Substitutions in a minibinder against a mycobacterial DUF2795 protein

The starting design is an 88-residue minibinder that rests its second and third helices against an acidic, largely helical face of a DUF2795 domain-containing protein from Mycobacterium. All structures and binding effects here are computed, not measured.

Target: MTDEEEIELERVLSAISYPCDKAELLRRARADSTDDEVLSRLELLPDRVYEGADEALMFADDSERYQSGDPLT

Starting design: SDELARFIERIAEIFARRAHESDDIRRVAKAMRYALKSYRRGRLGKALRGLRIVRRRIENYPDLRSFRGNLPDLREIARLIREEMRRQ

The predicted pose of the binder on its target:
Amino acid sequence: MTDEEEIELERVLSAISYPCDKAELLRRARADSTDDEVLSRLELLPDRVYEGADEALMFADDSERYQSGDPLT
Amino acid sequence: SDELARFIERIAEIFARRAHESDDIRRVAKAMRYALKSYRRGRLGKALRGLRIVRRRIENYPDLRSFRGNLPDLREIARLIREEMRRQ
């Protein structure tokens, strides 16, 4: 993830009202004219309710793909 | 510093040992591991993010009440990381 991508990700996720599930998070990101690379990263997020920007950012920053059986997912 | 990294690691192990007990503990263990990894990589802001997640979940989730005794150490780790950031 590039520094520019990380800055954009933080801006987008910090502007969201939480709690927020993945589908709503993506809808709000798309409405905010977010870069396609950032949207692609958000689409890889686990399907769960995010309790705050810190949690969403942690999952987005963890660049490894989520697979069944991954520890601490 | 190595001392701080070992401190973070000790606290992360407390949660990791019990991560199998519940999904709430597993999530705190993940955030603590993220804080440790981030600290070791020199990403002090990200380490603080992990610690904020841990503290907030312990404070807000009743089934994590048994970990409230760990809050003073978590606050001290965060204080030390913030002090390190100011020296950069």

Target residues are labelled as such, and all others are the binder's. Y34 and I53 lie against target M58, surrounded by salt bridges: K30 to target D62, K46 to target E6 and D61, and R49, R52 and R56 to target D54. The starting design serves as the initial running best.

1. The first candidate combines A31->D, K37->V, R52->K and Y61->I. R52 pairs with target D54, while A31, K37 and Y61 graze target M58, D62 and E51, respectively. The predicted verdict is greatly reduced binding. No reliable placement emerges, possibly because aspartate at 31 puts a charge beside the nonpolar target M58.

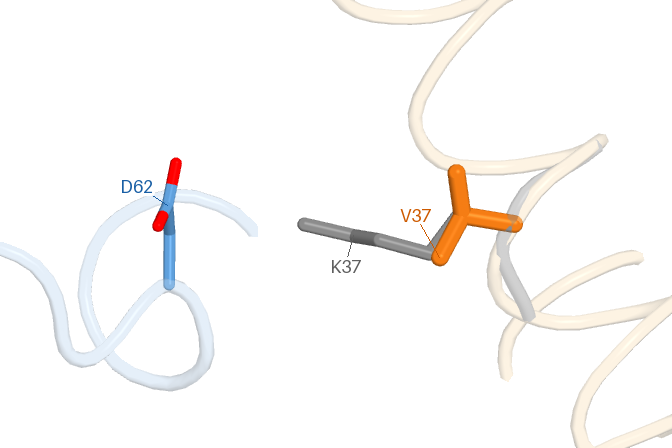
K37->V near target D62, overlaid on the earlier pose, with the old side chain gray, the new one orange and target residues blue. Here and below, any dashes link polar atoms that lie close in one sampled model; the text counts only contacts that most of the models share.

2. Next come R26->K, Y34->F, K37->R and R49->E. R26 and K37 make marginal contacts, Y34 hydrogen-bonds to target D61, and R49 bridges target E10 and D54. Seemingly, this variant's predicted affinity is lower than that of the running best. It docks differently, with F34 against target E4, I7, E8 and R11, R37 paired with target E4, and E49 with target R11. Losing a hydroxyl and reversing a charge may disfavor the original acidic site.

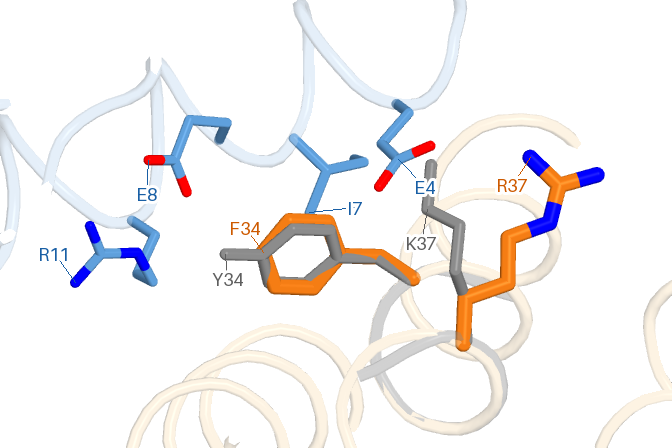
Y34->F and K37->R with target E4, I7, E8 and R11, the old binder overlaid on the new pose.

3. R26->A, R27->D and R57->Y remove three arginines. R26 skims target L72 and T73, R27 and R57 both sit near the like-charged target R48, and R57 pairs with target E55. This variant is predicted to bind better and becomes the running best. In a shifted pose, D27 forms a salt bridge with target R48, Y57 hydrogen-bonds to target E55, and A31 settles against target M58. Relief of charge repulsion probably helps.

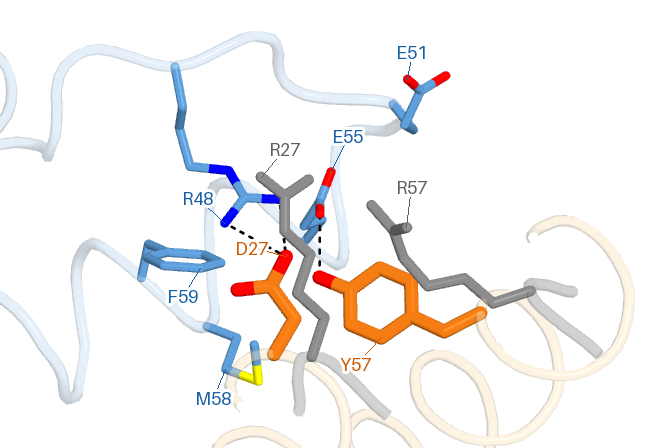
R57->Y and R27->D with target R48, E51 and E55.

4. This candidate carries D27->L, Y34->A, R49->Y and R52->N. D27 pairs with target R48, Y34 covers target M58, D61 and D62, R49 lies along target D54 and L57, and R52 bridges to target D54. Predicted binding worsens sharply. The model cannot place the variant with confidence, perhaps because a central ring and favorable charges disappear together.

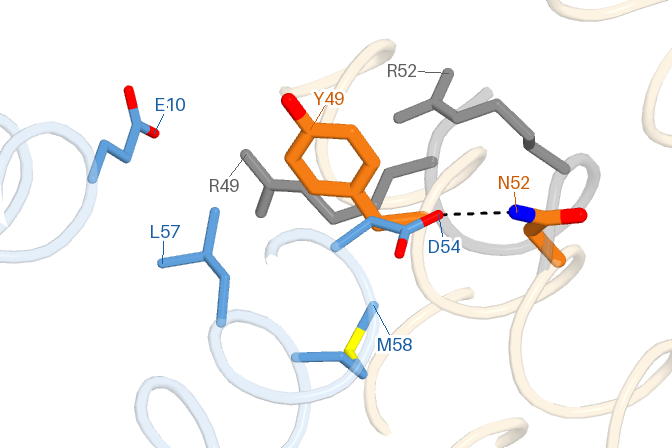
R49->Y and R52->N near target E10, D54, L57 and M58.

5. K37->L, R43->L, R49->F and R56->K affect another set of basic residues. K37 now pairs with target D62 and R56 with target D54, while R43 brushes target E6 and R49 rests on target D54 and L57. In summary, the prediction is a large setback. No dependable pose results, and the reduced positive charge plausibly suits this acidic face poorly.

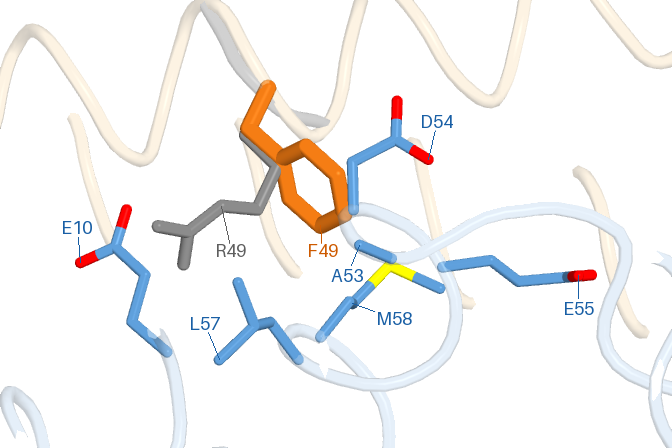
R49->F near target E10, D54 and L57, overlaid on the earlier pose.

6. Y34->A, K37->R, R56->I and Y57->H alter the residues that hydrogen-bond to target D61 and E55 (the tyrosines) and pair with target D62 and D54 (K37 and R56). The computed verdict is much weaker binding. The pose is again uncertain. As in candidate 4, alanine at 34 may leave target M58 poorly covered.

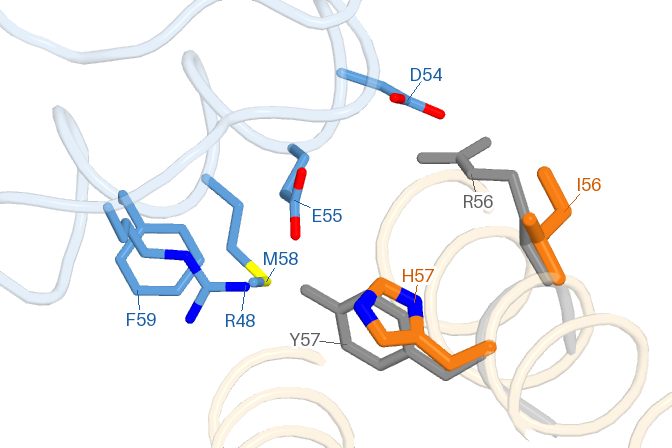
Y57->H and R56->I near target R48, D54 and E55, overlaid on the earlier pose.

7. A31->W, K37->Y and I53->K involve both contacting helices. A31 and I53 touch target M58, I53 also meets target D54 and E55, and K37 pairs with target D62. Expected affinity is far below that of the running best. No convincing complex forms in the model. Tryptophan may be too bulky for alanine's space, and lysine too polar to replace isoleucine.

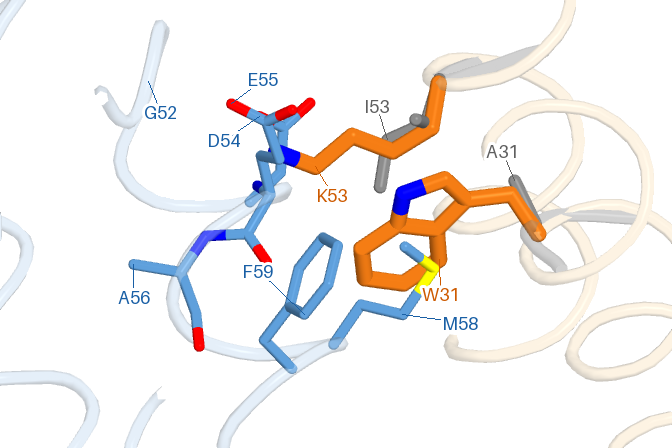
I53->K and A31->W near target D54, E55 and M58, overlaid on the earlier pose.

8. K30->F and R43->M accompany I53->K. K30 lies against target F59 and pairs with target D62, R43 grazes target E6, and I53 sits against target D54, E55 and M58. The variant is predicted to bind far worse. Its placement is unresolved, and either the loss of K30's charge or the recurring lysine at 53 could be responsible.

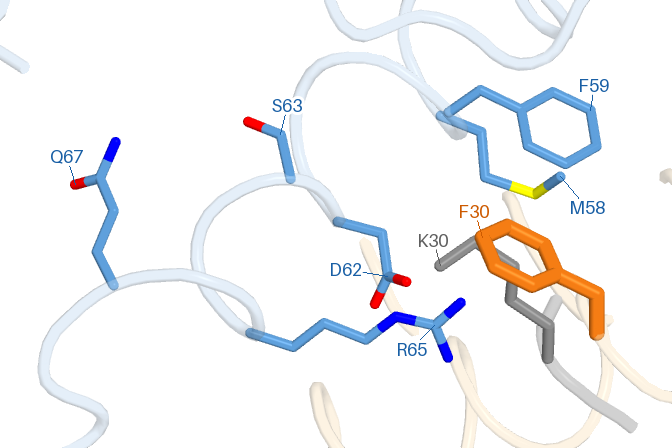
K30->F near target M58, F59 and D62.

9. D27->V, L44->Y, Y61->H and E84->K are made together. D27 pairs with target R48, Y61 just reaches target E51, and the other two lack stable target contacts. Predicted binding improves, making this the running best. H61 hydrogen-bonds to target E51, Y57 now also lies against that glutamate, and K30 regains a contact with target M58. V27 only brushes target R48, which suggests that avoiding repulsion there matters more than forming a salt bridge.

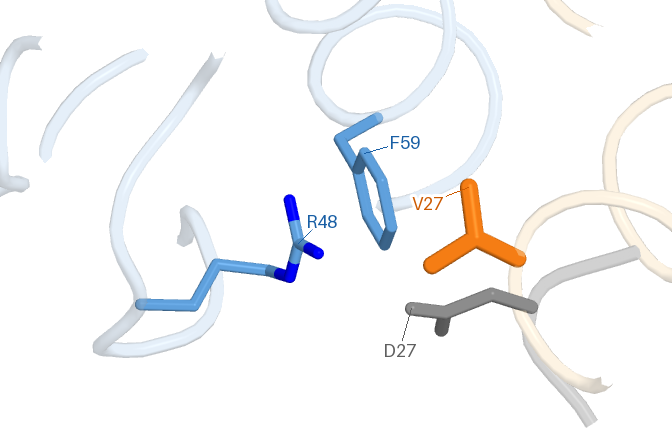
D27->V with target R48 and F59.

10. The substitutions are R41->K, R56->N and Y57->F. R41 has no lasting target contact, R56 pairs with target D54, and Y57 lies over target E51 and E55, hydrogen-bonding to the latter. The computed result is an improvement, and all three are carried forward. F57 keeps the ring contacts without the hydrogen bond. N56 lets go of target D54 while R49 recovers its salt bridge to it, so the arginines may have been competing for one carboxylate.

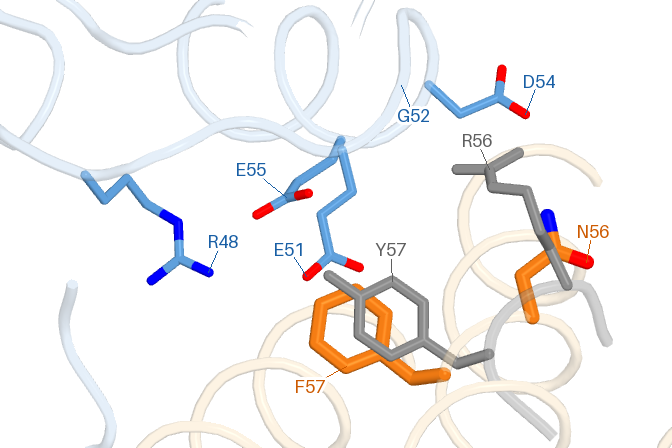
Y57->F and R56->N with target E51, D54 and E55.

11. Among A16->G, R33->F, K37->A and R75->D, only position 37 holds a steady target contact, the salt bridge to target D62. The predicted verdict is essentially unchanged binding, so the running best stays. None of the new residues engages the target. K37 appears dispensable, perhaps because K30 also pairs with target D62.

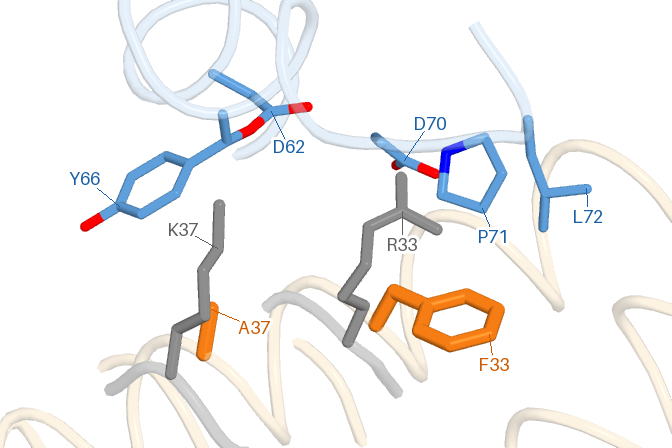
K37->A and R33->F near target D62, Y66 and L72.

12. K37->H, R49->N and I53->K replace the residues paired with target D62 and D54 and the isoleucine against target M58. Relative to the running best, modelled affinity is much lower. No trustworthy pose is found. Since K37 seems expendable, the likelier causes are the lost charge and reach at 49 and the added charge at 53.

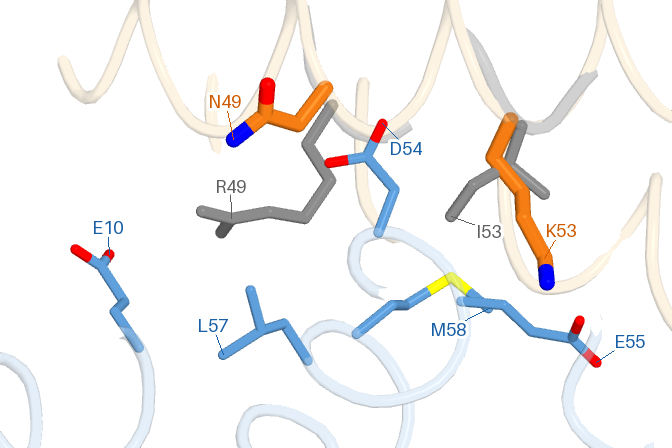
R49->N and I53->K near target D54, L57 and M58, overlaid on the earlier pose.

13. R6->E accompanies two reversions, K41->R and F57->Y. Of the old residues only F57 engages the target, at target E51 and E55. The variant is predicted to bind about as well and is not retained. Y57 adds hydrogen bonds to target R48 and E55 without evident benefit, so either ring seems to serve. This indirectly points to R56->N as the source of the gain in candidate 10.

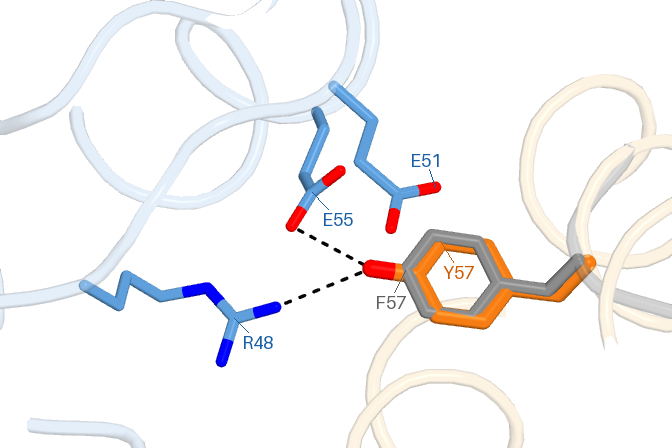
F57->Y with target R48, E51 and E55.

14. K37->A returns with E59->L and N60->R. K37 pairs with target D62, whereas E59 and N60 have no regular target partner. Predicted binding holds, and the running best is kept. The pose shifts and R60 grazes target E51. Once more, the salt bridge from 37 appears optional.

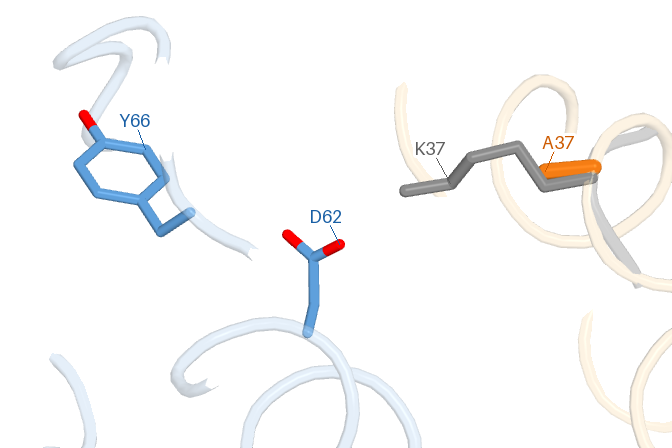
K37->A near target D62 and Y66.

15. A26->M, R33->V and R52->H change two residues without steady target contacts and one that pairs with target D54. In summary, the model predicts a setback. M26 brushes target P71, V33 rests against target L72, and H52 hydrogen-bonds to target D54. The new peripheral contacts probably fail to make up for trading a salt bridge for a hydrogen bond.

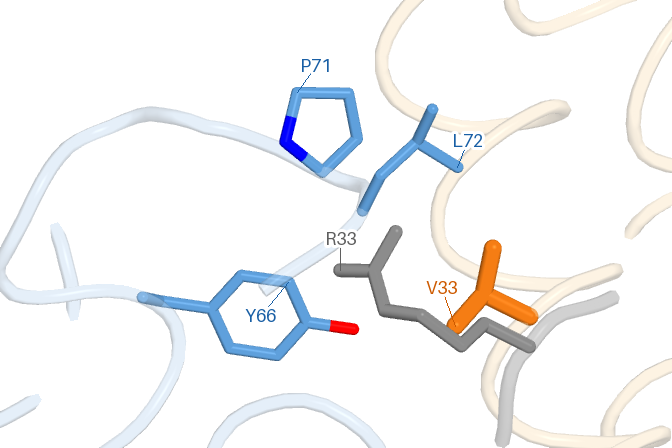
R33->V with target Y66, P71 and L72.

16. D24->S, N60->R and R75->D all replace residues with no consistent hold on the target. The computed verdict is about equal binding, leaving the running best in place. Only R60 reaches the surface, at target E51, and apparently too lightly to matter.

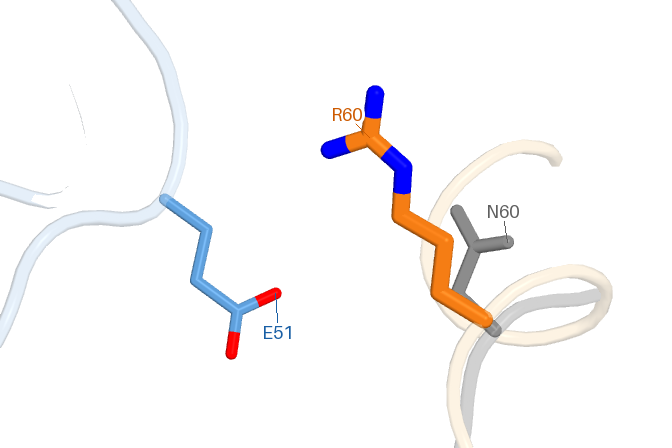
N60->R with target E51.

17. This candidate combines A26->F, K46->H and R49->Q. A26 has no steady target contact, K46 bridges target E6 and D61, and R49 pairs with target D54 while lying along target L57. Predicted affinity falls far below that of the running best. H46 hydrogen-bonds to target E10, Q49 only skims target D54 and L57, and F26 grazes target F59 and Y66. R43 gains a salt bridge to target E6, but this seemingly cannot replace the charges lost at 46 and 49.

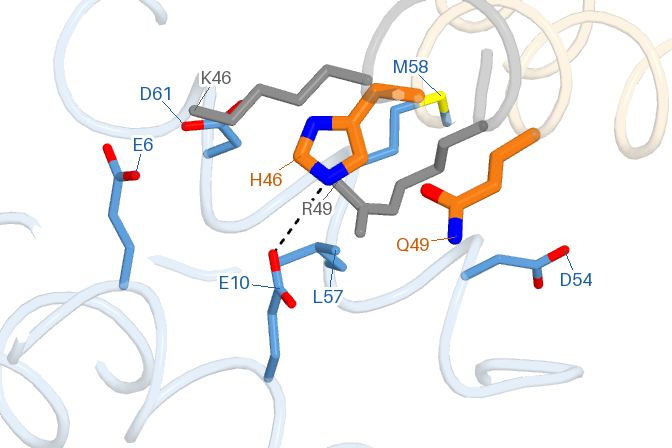
R49->Q and K46->H with target E6, E10, D54 and D61.

The overall best is candidate 10, which has a confidently modelled interface and is predicted to bind far better than the starting design. It carries R26->A, R27->V, R41->K, L44->Y, R56->N, R57->F, Y61->H and E84->K.

Final design: SDELARFIERIAEIFARRAHESDDIAVVAKAMRYALKSYRKGRYGKALRGLRIVRNFIENHPDLRSFRGNLPDLREIARLIREKMRRQ

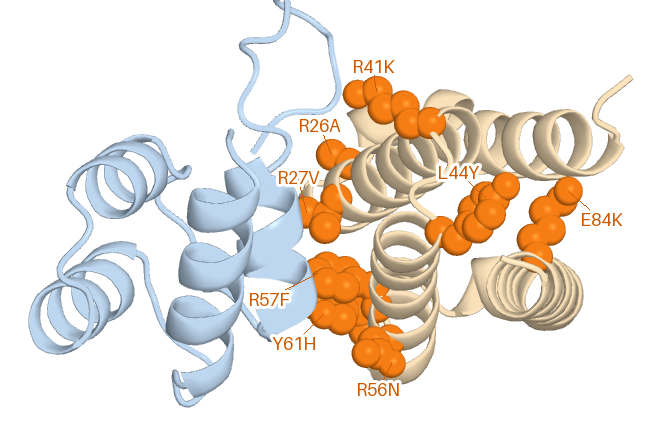
The final complex, with the target pale blue, the binder pale orange and side chains that differ from the start as orange spheres.

The predictions favor a nonpolar center around target M58, made of a small A31, an aliphatic I53 and Y34, whose hydroxyl reaches target D61. Around it they favor long, positive side chains: K30 for target D62, K46 for target E6 and D61, and R49 and R52 for target D54. Toward target E51 and E55, they favor phenylalanine or tyrosine at 57 and a hydrogen-bonding histidine at 61, while K37 is optional.

Positive charge is not favored everywhere on this acidic target. The predictions argue against arginines at 27 and 57 near target R48, and tentatively against another at 56 crowding target D54. They also disfavor lysine at 53, bulk or charge at 31, and replacing Y34, R49 or R52. Every candidate changes several residues at once, so these preferences remain inferences.